# Antibody Fv variants against translation initiation factor IF-1

Target, translation initiation factor IF-1: MKDNVIVVEGEVIENLPNTLFKVKLFNSEKVILCYLSGKMRKNYIKILPGDKIRAEITPYDLNRGRIVYRI

Starting Fv, with heavy (HC) and light (LC) chains each numbered sequentially: VH: QVQLVQSGAEVKKPGSSVKVSCKASGGTNKYYSISWVRQAPGQGLEYLGYILMYFLTPNYNEKFKGRVTITADKSTSTAYMELSSLRSEDTAVYYCARKDEIKRPGKEQLFVWGQGTMVTVSS VL: DVVMTQSPLSLPVTLGQPASISCRSSQSLVDVDGDDMLNWFQQRPGQSPRRLIYKASNRASGVPDRFSGSGSGTDFTLKISRVEAEDVGVYYCMQDYNIIDTFGQGTKLEIK

The predicted pose of the binder on its target:
Amino acid sequence: MKDNVIVVEGEVIENLPNTLFKVKLFNSEKVILCYLSGKMRKNYIKILPGDKIRAEITPYDLNRGRIVYRI
Amino acid sequence: QVQLVQSGAEVKKPGSSVKVSCKASGGTNKYYSISWVRQAPGQGLEYLGYILMYFLTPNYNEKFKGRVTITADKSTSTAYMELSSLRSEDTAVYYCARKDEIKRPGKEQLFVWGQGTMVTVSS
Amino acid sequence: DVVMTQSPLSLPVTLGQPASISCRSSQSLVDVDGDDMLNWFQQRPGQSPRRLIYKASNRASGVPDRFSGSGSGTDFTLKISRVEAEDVGVYYCMQDYNIIDTFGQGTKLEIK
């Protein structure tokens, strides 16, 4: 059974080492650290600064997210 | 029971602005968004934007960016939509809608509409 | 933007007969979990919309079982097995796959 997840949306502002990304939530100062979902990695999805994305975070860590969708 | 109650009808002149409120009550889930959708008389539904109530982070339909501002007061569970530089074609019913943004295994994410607020723009 | 196209736009139906409404999206609505992010709403005259179907085929709480949704990817259908007088109104599909939701044009269902 999957855990509860919370949807957030934002813009990638920086690519980091080890396939991590800084994502700024739209129209805010909040920045979270994100990684690609396994499905996006398997499909060789490239994430670049400026990309708009949807991520899933858990209630237990609101500063880390899993990217599940790219425009 | 989740309920959304919107502010009352407004009559505005072209060039002015309007601010509509939407108070959410009921339910136990704090991870929800408030979206704003309008409907001109006899027309379909048009999406304006949303705000995530848990981070107070809004986003906008590009068509309205620059004229629409969506804000909220978390302590009162109230979202606001302000539309500026009003024109006669902005005459519409403005709805707010609440969408659960937390996905729970085996559970429906609720999607509930407010009663609507008629905004009339006429000279 | 994801464009949502409904047909027909006007649907006169005899009481007790089935009705079918089509919705097509300009791109796939399937998310990373395999769900079709397609919703159907009903707007009765003078009322706010209410959700009938979410994720293409799931009835929302309190919706009668004569309503059903089907389809996947880009092509979706709402069916009413036996139309009742209370079903008069406008029906909208809506995608919430993209960051900005978009609606179909609406289908006006009338009793003839």

All structures and binding effects described here were computed, not measured.

Mutant 1. With HC Y54L and LC Y97F in place, the Fv was predicted to bind about as well as the starting design. HC Y54 had rested on target I6 and hydrogen-bonded to the backbone of target V7, whereas leucine lay against target L62. LC F97 kept the tyrosine's backbone hydrogen bond to target R54 and its packing on Y69. Polar contacts with target V7, E9 and E56 were lost elsewhere, and HC Y31 reached target P59. The contacts did not explain why the losses cost so little. The starting Fv remained the working design.

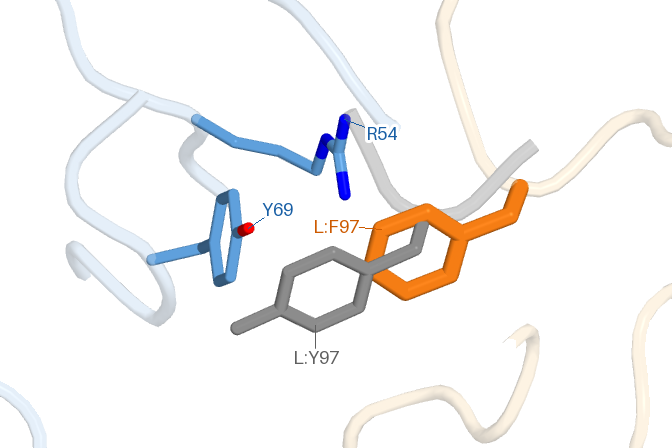
LC Y97F beside target R54 and Y69, with the old side chain in gray, the new one in orange and target residues in blue. The close-ups each come from a single predicted structure, whose polar contacts are dashed; the text counts only contacts that most of the models share.

Mutant 2. When HC P58S was applied, modelled binding strengthened greatly. Proline had leaned on target N27 and hydrogen-bonded to it through the backbone. Serine kept that bond and added one between its own backbone and that of target F26. Proline lacks an amide hydrogen, so supplying one probably allowed the main chains to pair. HC K103 also gained packing against target V7. The substitution entered the working design.

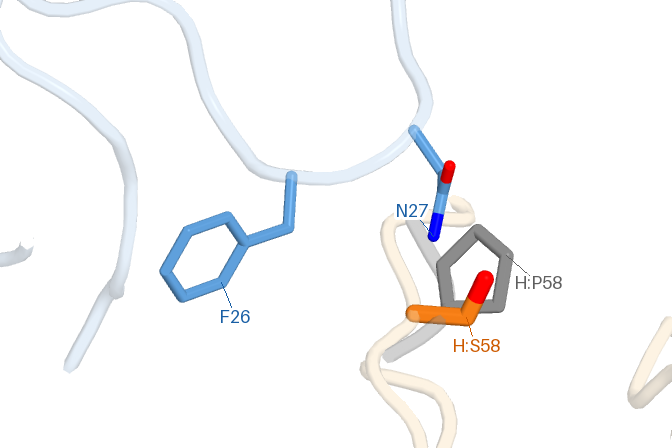
HC P58S with target F26 and N27.

Mutant 3. HC T57G and HC P105D together were expected to lower affinity sharply. HC T57 had packed against target L25, but glycine only grazed target F26, N27 and S28. HC P105 had rested on target K2, which aspartate scarcely reached. Packing on target I6 and Y69 also thinned elsewhere, although HC F55 gained a backbone hydrogen bond to target S28. Either substitution could have been responsible, and neither was kept.

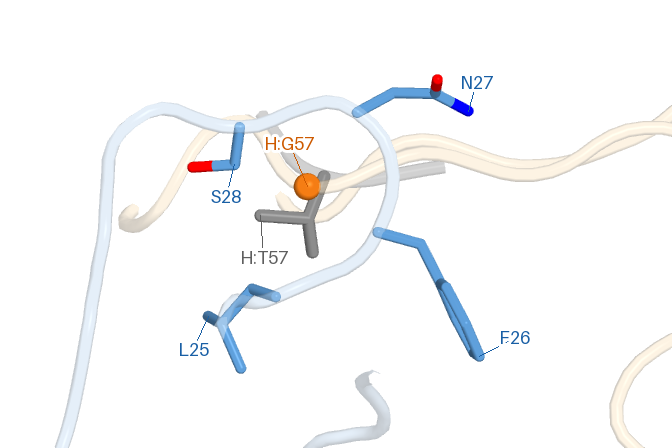
HC T57G with target L25, F26, N27 and S28.

Mutant 4. With HC F55Y and LC D33Y in place, predicted binding was much worse. HC Y55 still lay against target V8, L25, K30 and I57, and added hydrogen bonds to target S28 and the L62 backbone. LC Y33 replaced a negative charge near target E56 with packing and a hydrogen bond, and also met target K2. However, HC E101 lost its backbone bond to target V7, while HC K103 lost its packing on target V5 and its salt bridge to E56. These CDR-H3 losses may have outweighed the local gains, and the pair was dropped.

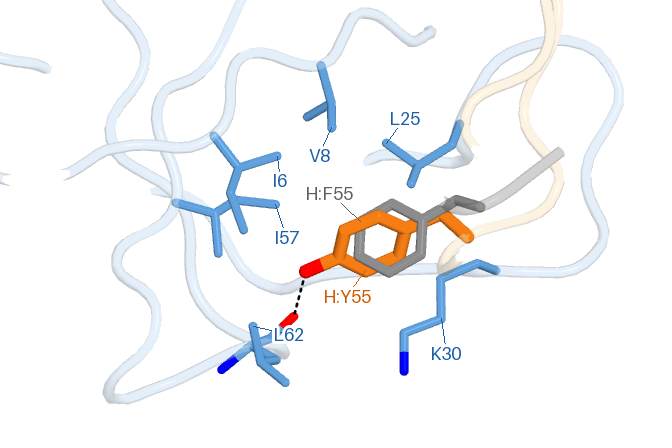
HC F55Y among target I6, V8, L25, K30, I57 and L62.

Mutant 5. When LC N98I was applied, computed binding weakened greatly. Asparagine had hydrogen-bonded to target Y69 and, through its backbone, to target R54. Isoleucine offered only packing against Y69, and neighbouring LC I99 lost contact with target K52. The site appeared to need a polar partner, so LC N98 stayed.

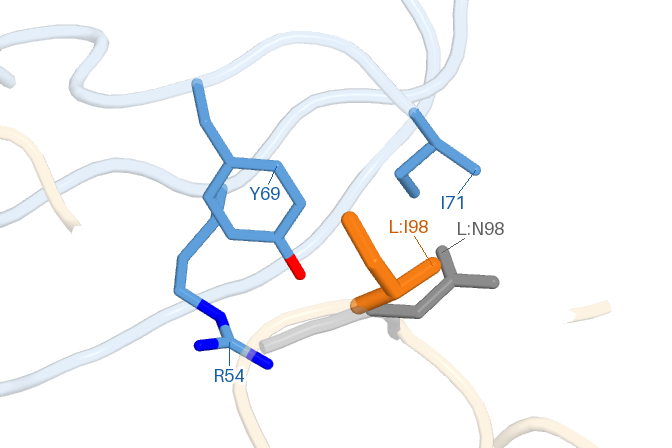
LC N98I with target R54, Y69 and I71.

Mutant 6. HC T57M was expected to reduce affinity by a wide margin. Threonine had sat against target L25, but the mutant could not be placed reliably on the target, leaving its contacts unknown. The longer side chain may not have fitted beside the target loop that follows L25. The working design was unchanged.

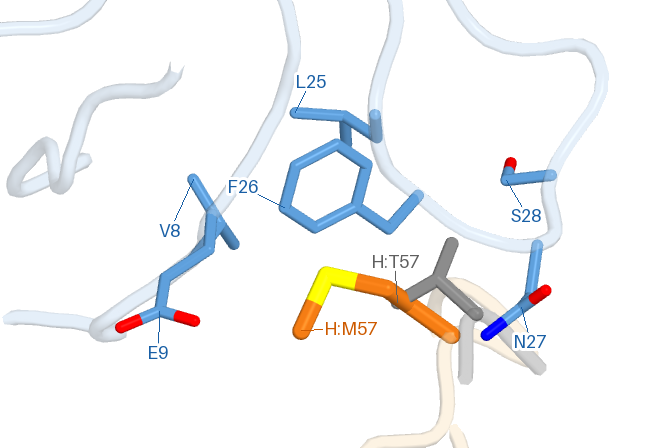
HC T57M with target V8, E9, L25, F26, N27 and S28.

Mutant 7. With HC Y31R in place, the Fv was predicted to bind far less well. This CDR-H1 tyrosine had covered target I6, and no dependable arrangement of the complex emerged with arginine. A flexible, charged side chain was plausibly a poor replacement for a ring on a nonpolar surface. HC Y31 was retained.

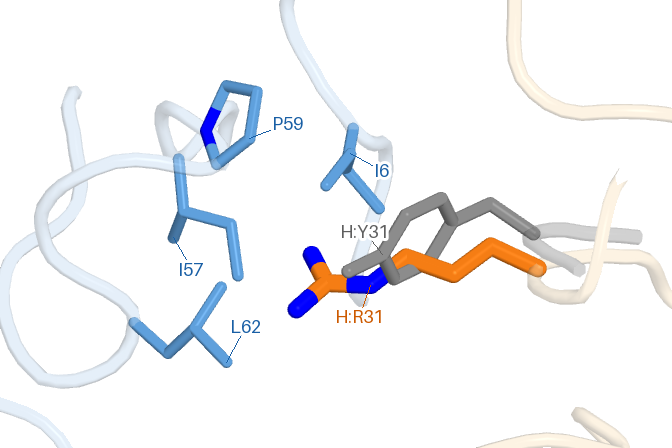
HC Y31R laid onto the earlier design's pose, with target I6, I57, P59 and L62.

Mutant 8. When HC T57S was applied, modelled binding became much stronger. Threonine's packing against target L25 gave way to a hydrogen bond from serine to the backbone of target F26. Serine keeps the hydroxyl but lacks the methyl group, which may have let it approach the main chain at a better angle. HC T57S joined HC P58S in the working design.

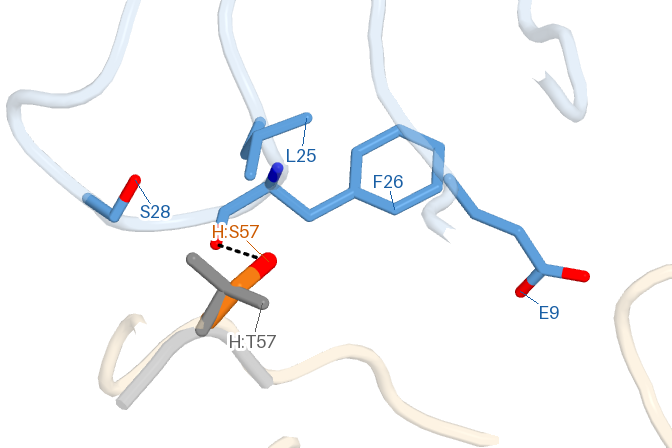
HC T57S with target E9, L25, F26 and S28.

Mutant 9. HC P105T was expected to lower affinity. In the working design, this CDR-H3 proline nestled against K2, D3 and N4 near the target's N terminus, whereas threonine merely brushed D3. The rigid ring probably supplied both a packing surface and a suitable loop shape. Proline was kept.

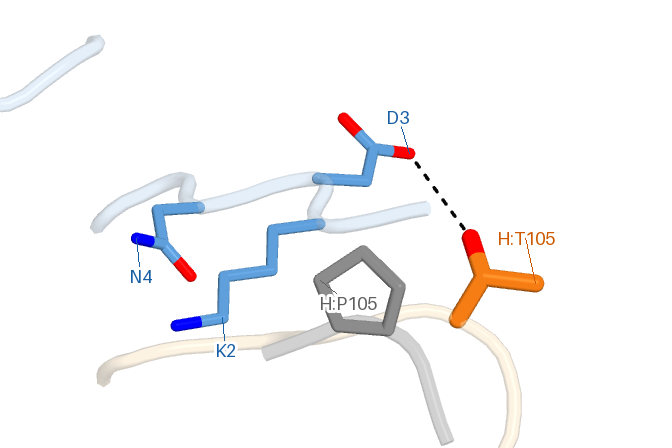
HC P105T with target K2, D3 and N4.

Mutant 10. With HC L52W and HC S57Q in place, predicted binding was far poorer. HC L52 had packed against target V8, and HC S57 had bonded to the backbone of target F26. The modelled complex was too uncertain to assign new contacts. Both substitutions added bulk to CDR-H2, so crowding was a plausible cause, though their effects could not be separated. Neither was carried forward.

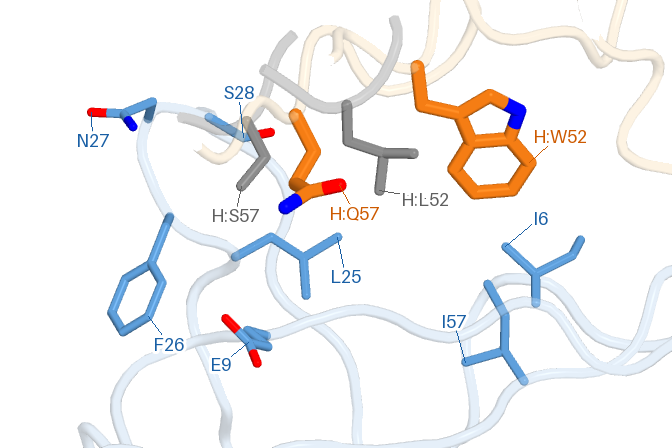
HC S57Q and HC L52W with target I6, E9, L25, F26, N27, S28 and I57.

Mutant 11. When HC N59Y was applied, computed binding weakened. Asparagine had rested on target F26. Tyrosine kept that contact, packed against target E9 and hydrogen-bonded to its backbone, but the Fv shifted on the target. Despite some new packing elsewhere, the hydrogen bonds from HC Y50 to target E9 and from HC E101 to target V7 disappeared. Accommodating the ring seemed to cost more than it returned, and HC N59 stayed.

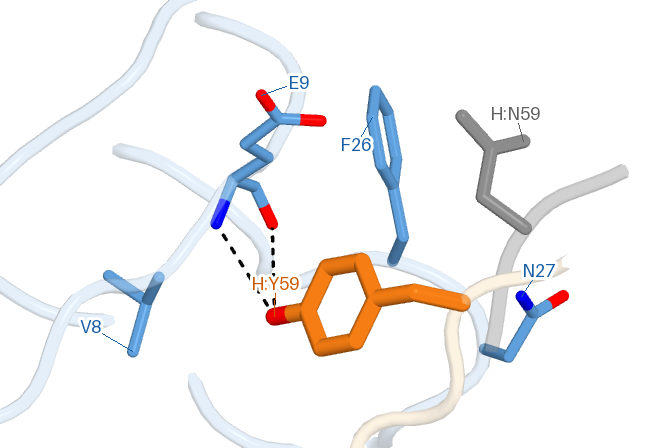
HC N59Y with target V8, E9, F26 and N27.

Mutant 12. HC Y50R was expected to reduce affinity. Tyrosine's hydrogen bond to target E9 became a salt bridge, but the arginine also came close to positively charged target R54. That repulsion may have outweighed the new attraction, whereas a neutral hydroxyl could engage E9 without it. The substitution was not kept.

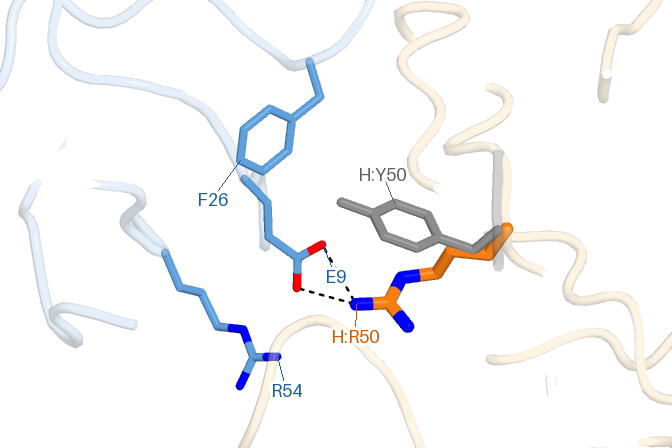
HC Y50R with target E9, F26 and R54.

Mutant 13. With HC E101G in place, the Fv was predicted to bind less well. Glycine preserved the main-chain hydrogen bond with target V7, but HC I102 lost its packing on target I6, as did HC F55 on target L62. Glycine's flexibility may have loosened this stretch of CDR-H3. The working design stayed as it was.

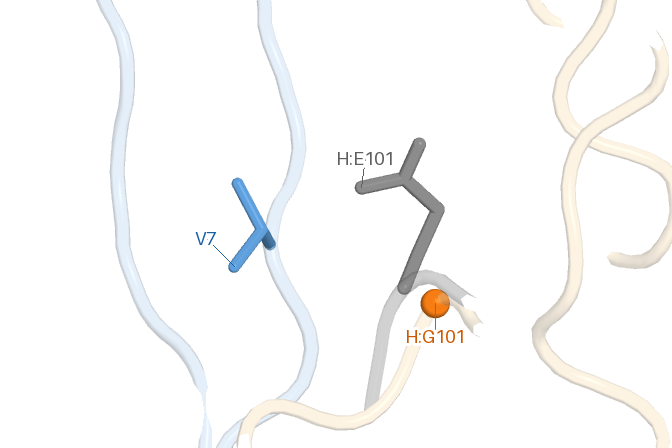
HC E101G with target V7.

Mutant 14. When HC Y50N and HC S58D were applied, modelled binding fell steeply. HC Y50 had hydrogen-bonded to target E9, and the HC S58 backbone to target F26 and N27. No trustworthy placement was obtained for the mutant. Asparagine may have been too short to reach E9, or aspartate may have brought an unwelcome charge near it, but neither effect was isolated. Both substitutions were discarded.

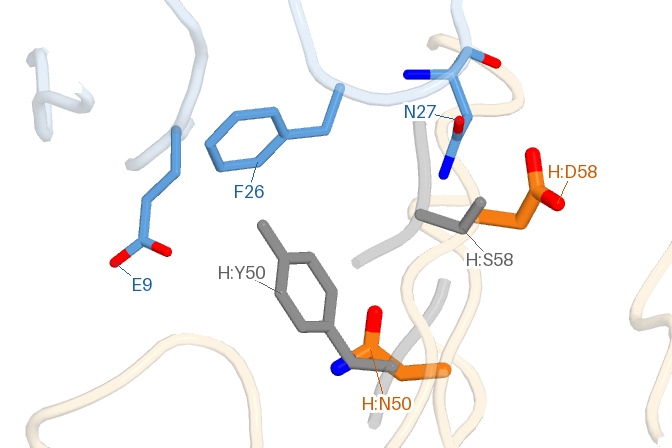
HC S58D and HC Y50N with target E9, F26 and N27.

Mutant 15. HC E101T and LC Y97L together were expected to raise affinity. HC T101 kept the main-chain bond with target V7, and LC L97 kept both the backbone bond to target R54 and the packing on Y69. Elsewhere, HC F55 lost contact with target L62 and LC I99 with target Y69, so the contacts did not explain the gain. Threonine's preference for an extended backbone may have helped, but neither substitution was tested alone. Both entered the working design.

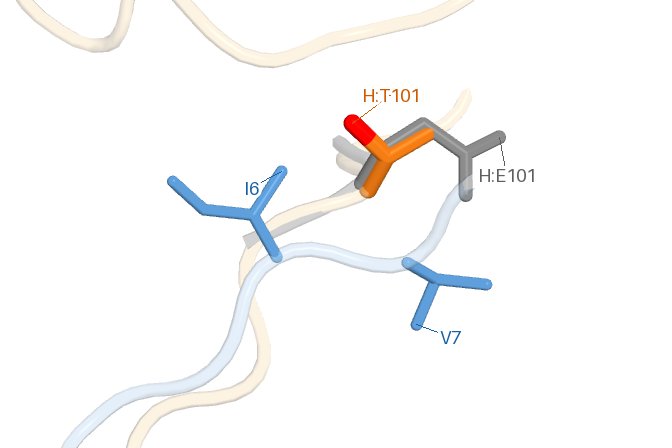
HC E101T with target I6 and V7.

Mutant 16. With HC S57W in place, predicted binding was much weaker. Serine's bond to the backbone of target F26 was replaced by packing against target V8, L25, K30 and I57, the patch that HC F55 occupied in the working design. The Fv moved, and HC Y31, HC Y50 and HC L52 lost their respective contacts with target I6, E9 and V8. New contacts with target M1, V7 and P59 apparently did not compensate. HC S57 was retained.

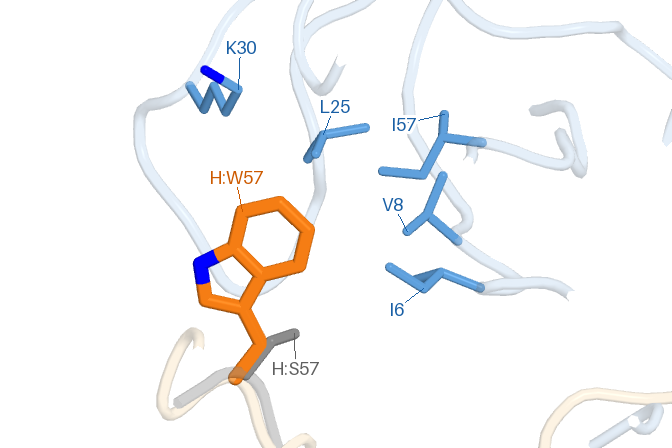
HC S57W, with the old binder laid onto the new pose, beside target I6, V8, L25, K30 and I57.

Mutant 17. When LC V32I was applied, computed binding stayed about the same. Both side chains packed against target K39 and V68, although valine's backbone hydrogen bond to K39 was not seen with isoleucine. This CDR-L1 site seemed to tolerate the extra carbon without benefiting from it, and LC V32 was kept.

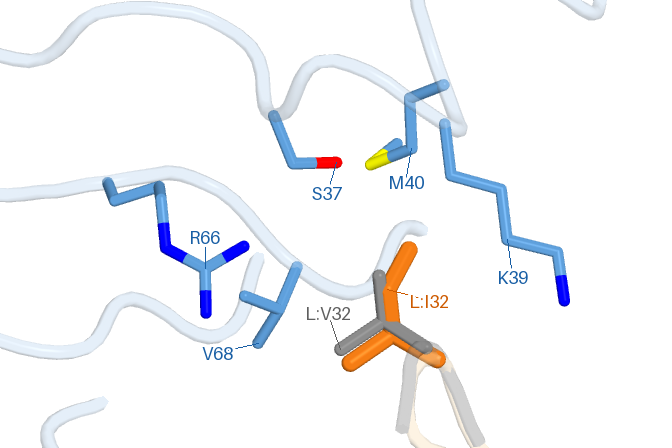
LC V32I with target S37, K39, M40, R66 and V68.

The best design overall was mutant 15, which carried HC T57S, HC P58S, HC E101T and LC Y97L. It was predicted to bind far better than the starting Fv, and its interface was modelled with confidence.

Final sequence: VH: QVQLVQSGAEVKKPGSSVKVSCKASGGTNKYYSISWVRQAPGQGLEYLGYILMYFLSSNYNEKFKGRVTITADKSTSTAYMELSSLRSEDTAVYYCARKDTIKRPGKEQLFVWGQGTMVTVSS VL: DVVMTQSPLSLPVTLGQPASISCRSSQSLVDVDGDDMLNWFQQRPGQSPRRLIYKASNRASGVPDRFSGSGSGTDFTLKISRVEAEDVGVYYCMQDLNIIDTFGQGTKLEIK

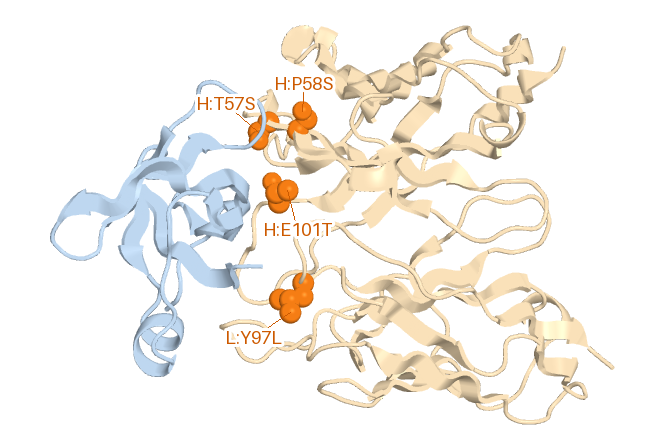
The whole final complex, with the target in pale blue, the binder in pale orange and the side chains that differ from the start as orange spheres.

Taken together, the predictions favored a binder that hydrogen-bonded to the target's main chain. The largest gains came at target F26, from serine at HC 58 in place of proline and from the small hydroxyl side chain of serine at HC 57. In CDR-H3, HC T101 and HC K103 paired with the backbone of target V7 and V5, HC K103 formed a salt bridge with target E56, and HC P105 fitted against target K2 to N4. Threonine at HC 101 and leucine at LC 97 were supported only as a pair.

Around these bonds, the favored models placed hydrophobic or aromatic side chains on nonpolar surfaces: HC Y31 and HC I102 on target I6, HC L52 on target V8, and HC F55 on the patch around target V8, L25 and I57. Neutral hydrogen-bonding residues were preferred at HC Y50, facing target E9, and at LC N98, facing target Y69.

The predictions argued against large side chains at HC 57 or HC 59, arginine at HC 31 or HC 50, glycine at HC 101, isoleucine at LC 98 and replacement of the proline at HC 105. New local contacts did not improve predicted binding when they came with a shifted Fv or the loss of the CDR-H3 backbone bond to target V7.